Trial notes on a 64-residue minibinder against a surface-adhesin E family protein

Target, a surface-adhesin E family protein from Noviherbaspirillum humi (possibly one domain of it): MKKALLPNEKLLLIAVFATAPAWASWTQVATHDAADVYVDLATVESVGNSKQLWMLANFKERGQGGELSLRSHIEIDCSQHATRQLKGFGHDEAMGKGQMMFSVFKPGDWKEIEGTTGDAVMKVVCSS
Starting minibinder: DVDIDAVFLYQMLQWILEAMAEQYAKAAKKKKKDPNDEDSKALKKLLAFYLSLQKILKKIFKKD

This is the structural model for those sequences.
Amino acid sequence: MKKALLPNEKLLLIAVFATAPAWASWTQVATHDAADVYVDLATVESVGNSKQLWMLANFKERGQGGELSLRSHIEIDCSQHATRQLKGFGHDEAMGKGQMMFSVFKPGDWKEIEGTTGDAVMKVVCSS
Amino acid sequence: DVDIDAVFLYQMLQWILEAMAEQYAKAAKKKKKDPNDEDSKALKKLLAFYLSLQKILKKIFKKD
Repeated sequence: MKKALLPNEKLLLIAVFATAPAWASWTQVATHDAADVYVDLATVESVGNSKQLWMLANFKERGQGGELSLRSHIEIDCSQHATRQLKGFGHDEAMGKGQMMFSVFKPGDWKEIEGTTGDAVMKVVCSS
Repeated sequence: DVDIDAVFLYQMLQWILEAMAEQYAKAAKKKKKDPNDEDSKALKKLLAFYLSLQKILKKIFKKD
């Protein structure tokens, strides 16, 4: 009997890996005393001349009891260096976890992207 | 006046606070004058939550 008692073909795990998970893959792009900011680079998608992706703000509210988070689906216009929020969700736990307490589906206005964090996100998202 | 490194936070928070204010006003009209129904209580809690976040972001922006 060979080692075939254990599945020697770990390729089965690769097929499972191809399934999109329910949870996001967050990359931290900023940290502040009040919040950490993340983007999900795996959700970057080209829509016309724009990119769309998810971002998350993970708030630390001292003295009020909890970690709170906001997820936002955003659009980046790479040619205009601008961004807007498309939809967003407030959660009562960190990292987009827990109960969804609030949702917004009305897109926001376009705003110019400025600053080192915004420039870094633009470069990563728009270079694909 | 706006901290450039916090621009995404500021934009998210302002956008959500504006939407919360609109939804709260609609709920108040729809419920006539019953502020104690479960939906109105939930909206008040959510508004208090996001107003607390606005205070936190104002601290970030005022630090300069």

The binder lays two helices across the target. In the starting model, helix 1 supplies most of the interface: Phe8, Leu9, Met12, Trp15, Ile16 and Met20 cover a largely nonpolar strand surface that includes the target's Val37, Met55, Phe59, Leu70 and Phe102. Around it lie polar and charged groups, among them the target's Lys106, Lys111 and Thr116. Binder Asp5 hydrogen-bonds to Thr116, and binder Glu22 forms a salt bridge with Lys106. Helix 2 adds Leu46, Phe49, Leu53 and Ile60. Both the structures and the verdicts on binding here are computed, not measured. Each trial is compared with the baseline, the best design so far.

Trial 1 combines A6I/F8V near the start of helix 1. In the baseline, Ala6 only grazes the target's His32, while Phe8 sits against Met55, Thr83, Gly118 and Val121. The pair is predicted to bind far worse, and the baseline stands. The model does not settle on a reliable interface, so new contacts cannot be read. Valine's smaller side chain may fill the Phe8 site poorly, but A6I could share the blame.

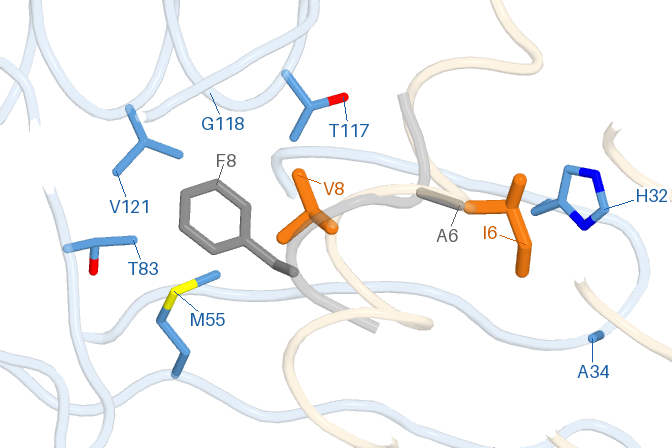
A6I/F8V in close-up, old side chains gray, new ones orange and target residues blue, including Met55, Thr83, Gly118 and Val121. The close-ups each come from a single predicted structure, whose polar contacts are dashed; a bond that most other predictions lack is treated as absent in the text.

Trial 2 makes D5N/L9K, also on helix 1. Asp5 hydrogen-bonds to the target's Thr116, and Leu9 rests on Ala35, Val37 and Phe59. The double mutant underperforms the baseline in silico by a wide margin and is dropped. Its binding mode is left uncertain. A likely reason is that lysine brings a charge to a nonpolar patch, though the two mutations are not separated.

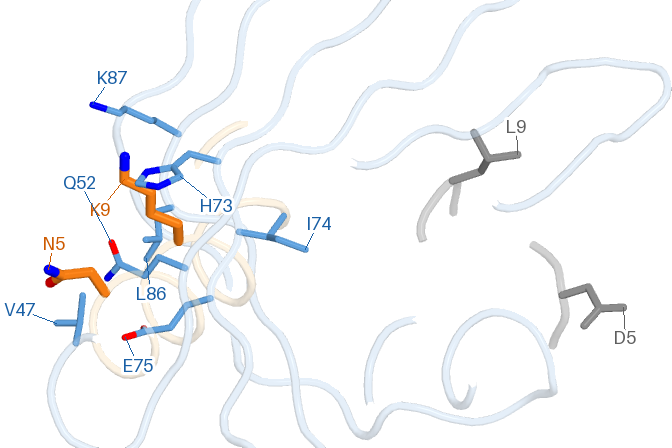
D5N/L9K laid onto the earlier design's pose, with target residues including Ile74, Glu75, Leu86 and Lys87.

Trial 3 moves to helix 2 with L46V. Leu46 lies against the target's Phe102. This shortening is a predicted loss, and Leu46 stays. No dependable placement emerges for the variant; the smaller valine probably covers the aromatic ring less well.

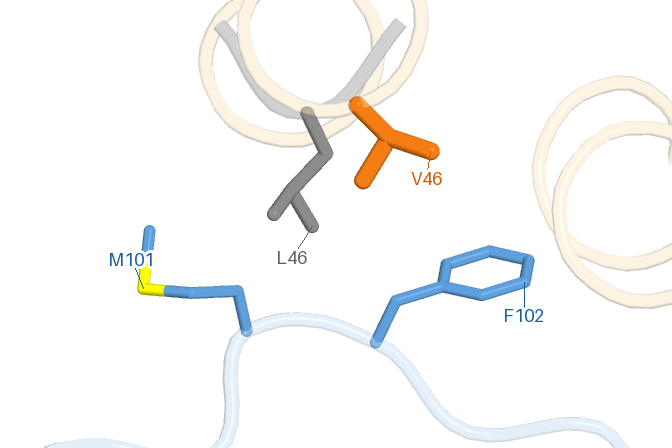
L46V laid onto the earlier design's pose, beside the target's Met101 and Phe102.

Trial 4 returns to position 8 with F8L alone. The phenylalanine still covers Met55, Thr83, Gly118 and Val121. The mutation is predicted to be advantageous, and Leu8 enters the baseline. Its own contacts are light, touching Met55, Thr83, Ile113 and Val121, while binder Leu53 newly reaches the target's Leu70. Leucine may suit this site by staying nonpolar with less bulk than phenylalanine and more reach than valine.

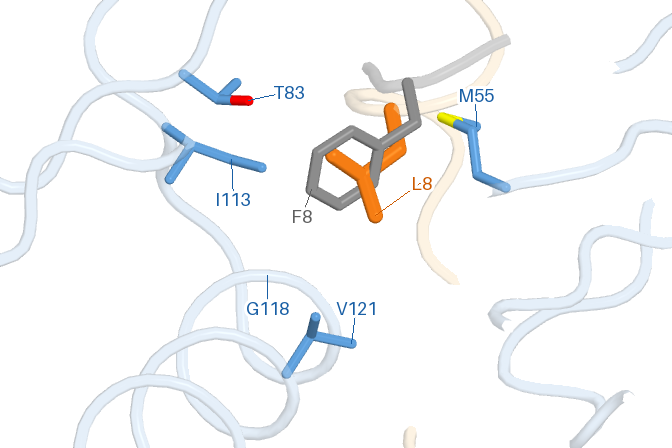
F8L in close-up, with the target's Met55, Thr83, Ile113, Gly118 and Val121.

Trial 5 tests M12Q in the middle of helix 1. Met12 spans the target's Met55, Leu70, Arg71, Ser72 and Gln85. On this baseline the variant is predicted to bind worse, so Met12 is retained. Gln12 keeps Met55 and Gln85 and hydrogen-bonds to Ser72, but loses Leu70 and Arg71; elsewhere, binder Ser52 gains Gln64. The new polar contact perhaps does not repay the lost nonpolar cover in this setting.

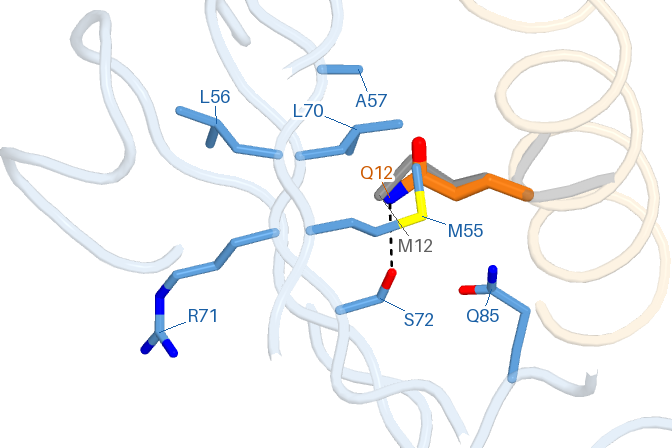
M12Q in close-up, with the target's Met55, Leu70, Arg71, Ser72 and Gln85.

Trial 6 replaces the large aromatic of helix 1 with a smaller one, W15Y. Trp15 covers the target's Gln85, Leu86, Lys87, Gly88 and Val104, and its side chain hydrogen-bonds to the backbone of Lys106. The change is predicted to be severely damaging, and Trp15 remains. The model gives no trustworthy view of Tyr15. Tyrosine is aromatic too, so the loss suggests that tryptophan's greater size matters here.

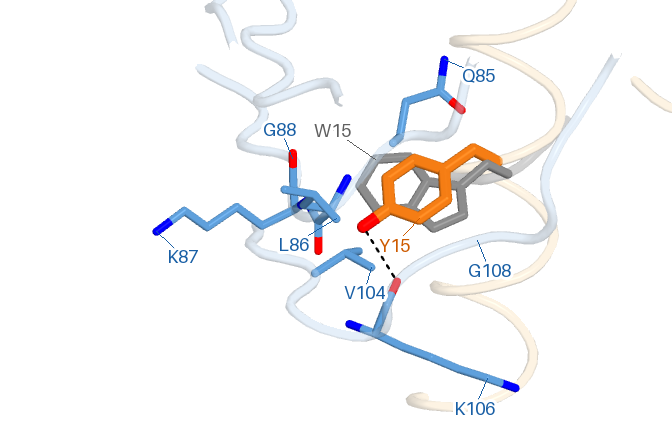
W15Y in close-up, with the target's Gln85, Leu86, Lys87, Gly88, Val104 and Lys106.

Trial 7 joins A6S/L13N/M20A, all on helix 1. Ala6 brushes His32, Leu13 meets Phe59, and Met20 covers Phe102. Together they bring a large predicted loss, leaving the baseline unchanged. The interface is no longer modelled reliably. Putting polar asparagine by Phe59 and trimming the side chain over Phe102 would both be expected to weaken nonpolar packing, but the trial cannot apportion the damage.

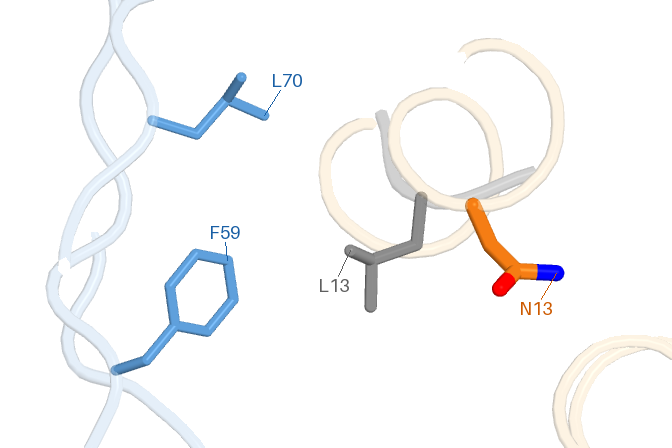
The L13N part of trial 7 in close-up, with the target's Phe59 and Leu70.

Trial 8 combines D3E/K45R/S52Y. Neither Asp3 nor Lys45 has a lasting contact, whereas Ser52, on helix 2, hydrogen-bonds to the target's Glu67. The triple mutant underperforms in silico and is not kept. Tyr52 sits against Glu61 instead, Arg45 merely grazes Met101, and Leu53 loses Leu70. Asp5 gains hydrogen bonds to Thr117 and Ile16 reaches Gly88, without rescuing the result. Losing the Ser52 bond is one plausible cost, but the mutations are not tested apart.

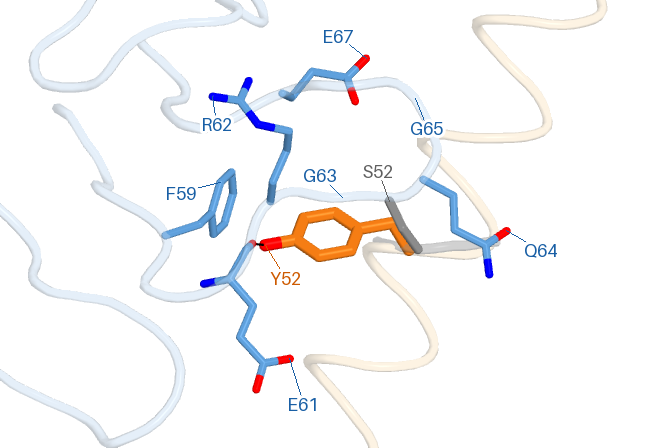
The S52Y part of trial 8 in close-up, with the target's Phe59, Glu61, Gln64 and Glu67.

Trial 9 shortens a polar side chain with Q23N, late in helix 1. The Gln23 side chain hydrogen-bonds to the backbone of the target's Ser103. The variant is predicted to bind worse, and Gln23 stays. Asn23 finds no stable partner; Leu53 also loses Leu70, while Ser52 gains Gln64. Asparagine has similar chemistry but is one carbon shorter, which may leave it out of reach.

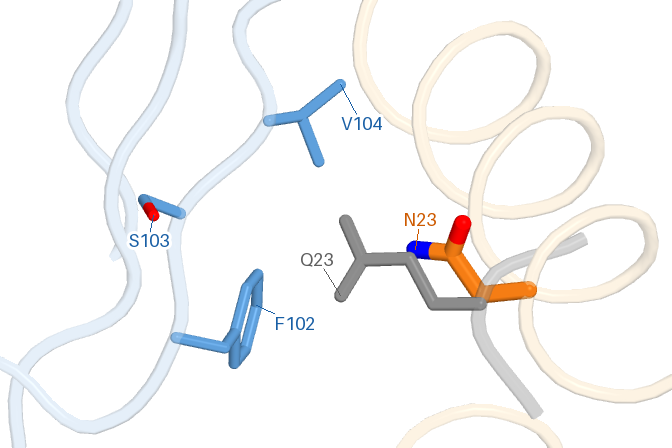
Q23N in close-up, with the target's Phe102, Ser103 and Val104.

Trial 10 pairs V7K/L53F, one mutation on each helix. Val7 lightly touches the target's Glu114, and Leu53 packs against Phe59 and Leu70. The pair outperforms the baseline in silico, and both mutations are carried forward. Lys7 now lies against Glu114 and Gly115, where opposite charges may help. Phe53 shows no lasting contact in this model, so its share is unclear. Around them, Ala6 gains His32, Gln11 gains Glu114, and Ile16 trades Leu70 for Gly88, while Leu9 leaves His32.

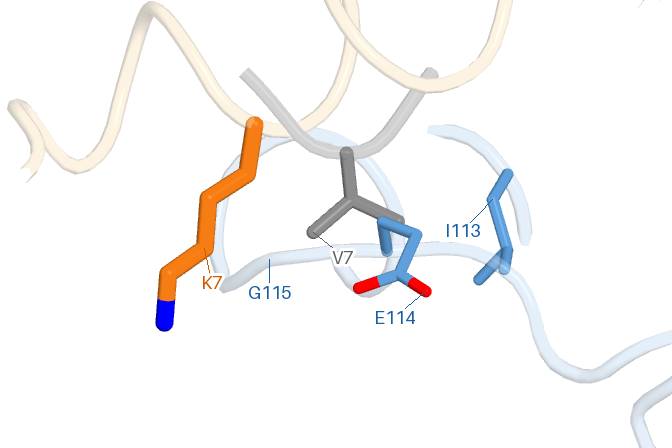
The V7K part of trial 10 in close-up, with the target's Ile113, Glu114 and Gly115.

Trial 11 combines D5G/M12Q/S40K. Asp5 now only grazes Ala30 and Thr117, Met12 covers Met55, Leu56 and Ala57, and Ser40 has no steady contact. The trio gives a predicted gain and becomes part of the baseline. The binder shifts on the target: Gln12 packs on Met55, Leu70 and Gln85, and its side chain hydrogen-bonds to Ser72 and to the backbone of Leu70. Ile4 gains Asp119 and Met122, Lys7 swaps Gly115 for Ile113, Ala6 loses His32 and Leu8 loses Ile113. Gly5 makes only light contacts, and Lys40 none that last. M12Q alone lost on an earlier baseline, so its value may depend on the surrounding sequence and pose; the gain cannot be assigned to one mutation.

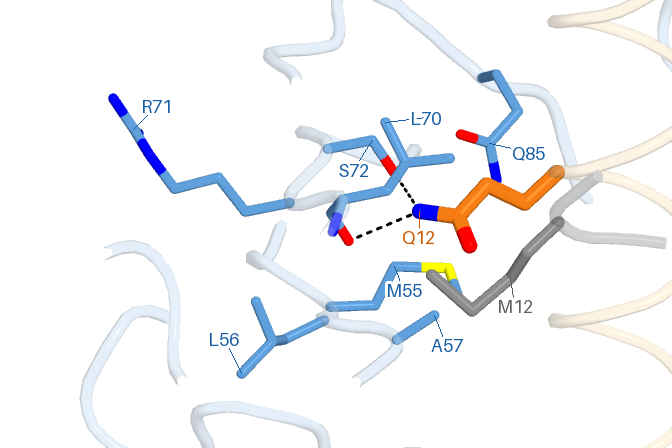
The M12Q part of trial 11 in close-up, with the target's Met55, Leu56, Ala57, Leu70, Ser72 and Gln85.

Trial 12 makes I4A/W15T/F53K. Ile4 packs on Thr116, Asp119, Val121 and Met122, and its backbone hydrogen-bonds to Asp119. Trp15 covers Gln85, Lys87, Gly88 and Val104 and bonds to the backbone of Lys106. Phe53 now covers Phe59, Glu67, Leu70 and Phe102. The combination is predicted to bind far worse, and all three original residues stay. No reliable interface is modelled. The triple change removes large nonpolar surfaces and sets a charge near Phe59 and Phe102, a probable but undivided cause.

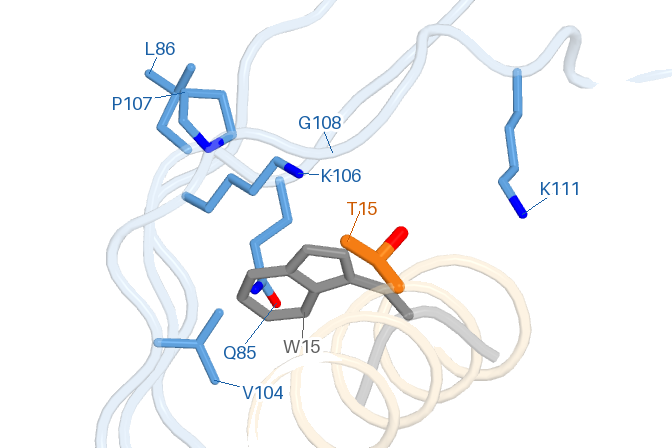
The W15T part of trial 12 in close-up, with the target's Gln85, Leu86, Val104, Lys106 and Gly108.

Trial 13 trims helix 1 with Q11A. Gln11 packs on the target's Thr83, Gln85 and Lys111 and hydrogen-bonds to Thr83, including its backbone. The variant is predicted to bind better, and Ala11 joins the baseline. Ala11 keeps only Lys111; Val2 gains Thr116 and Trp15 gains Gly108, though Glu18 comes near the like-charged Asp109. Given the lost hydrogen bonds, the contacts do not clearly explain the improvement.

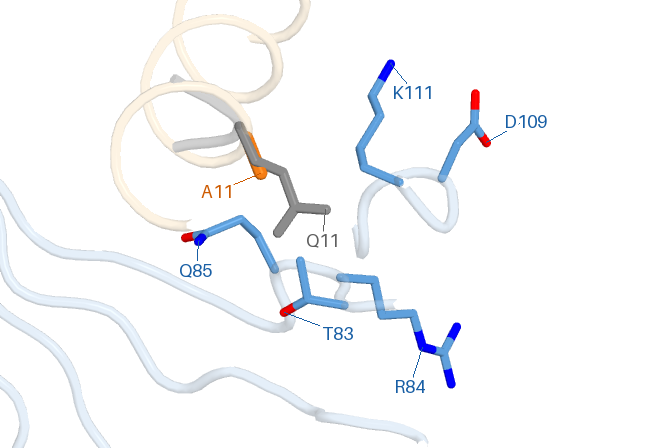
Q11A in close-up, with the target's Thr83, Arg84, Gln85, Asp109 and Lys111.

Trial 14 tests K29A, at a helix 1 position with no steady target contact. It is predicted to be tolerated, with binding about level with the baseline, which remains in place. Ala29 makes no lasting contact either, consistent with a site outside the interface.

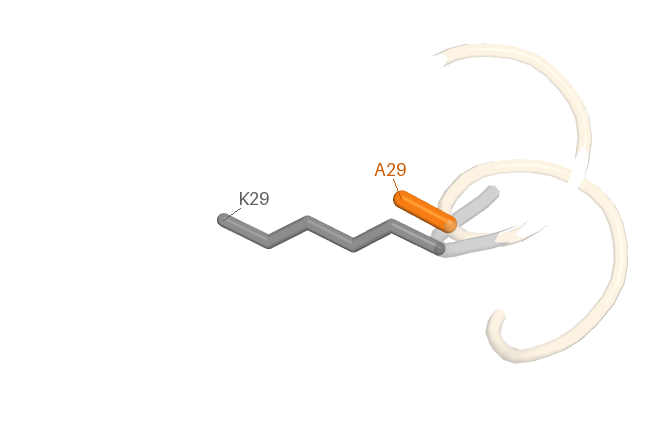
K29A in close-up, with no target residue near enough to be drawn.

Trial 15 shortens an acidic side chain with E18D. Glu18 lies near the target's Asp109, a like charge. The predicted binding is essentially unchanged, and Glu18 stays. Asp18 no longer sits near Asp109, but easing that apparent repulsion brings no clear benefit.

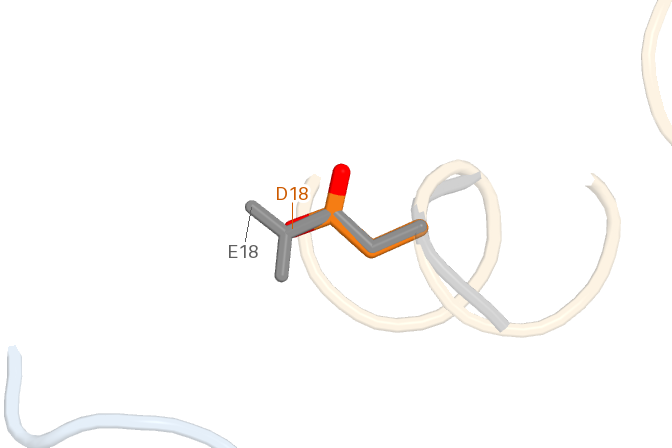
E18D in close-up, with no target residue near enough to be drawn.

Trial 16 places a charge on helix 1 with A21K. Ala21 has no steady target contact. The mutation is predicted to be damaging, and Ala21 is kept. Lys21 does not touch the target either. Leu9 gains Ala35 and Leu13 gains Phe59, while Lys59 loses Ala34 and Glu18 moves away from Asp109. These contacts do not account for the loss.

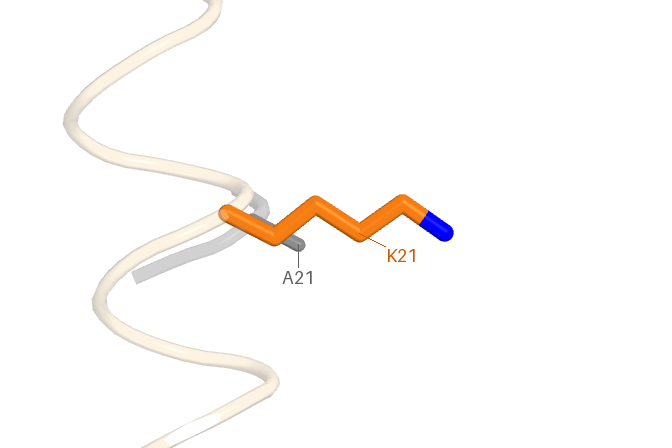
A21K in close-up, with no target residue near enough to be drawn.

The best design overall is the one reached in trial 13, predicted to bind far better than the starting minibinder. It carries D5G/V7K/F8L/Q11A/M12Q/S40K/L53F.

Final minibinder: DVDIGAKLLYAQLQWILEAMAEQYAKAAKKKKKDPNDEDKKALKKLLAFYLSFQKILKKIFKKD

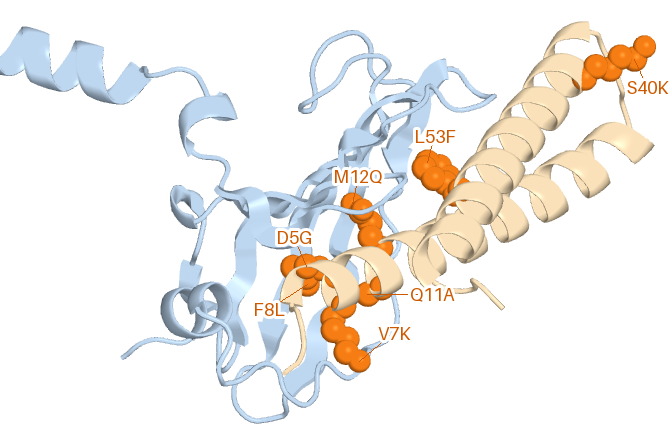
The whole final complex, target pale blue and binder pale orange, with side chains that differ from the start shown as orange spheres.

The predictions favor a binder that covers this target's nonpolar strands with well-sized side chains and keeps polar groups where they find partners. Position 15 gives the clearest lesson: keep tryptophan over Gln85, Lys87, Gly88 and Val104, since even tyrosine alone brings a large predicted loss. Position 8 favors leucine over phenylalanine; valine failed only alongside A6I. Leucine is also preferred to valine at 46, near Phe102. At 9, a nonpolar residue facing Val37 looks sensible, as does a large one at 53 facing Phe59, Leu70 and Phe102; lysine at either site appeared only in combinations that lost badly. Ile4, Leu13 and Met20 likewise look worth keeping, though none was tested alone.

Among polar positions, Gln23 is favored over asparagine, and Ser52 can bond to Glu67, although its replacement was tested only in company. Lys7 beside Ile113 and close to the acidic Glu114 is promising but unproven by itself. Gln12 depends on context: it lost alone, then belonged to a winning trio. Alanine is favored at 11 even at the cost of hydrogen bonds, a warning against simply tallying polar contacts. Positions 18 and 29 tolerate the changes tried, but Ala21 is best left alone: having no target contact does not make a position free to change.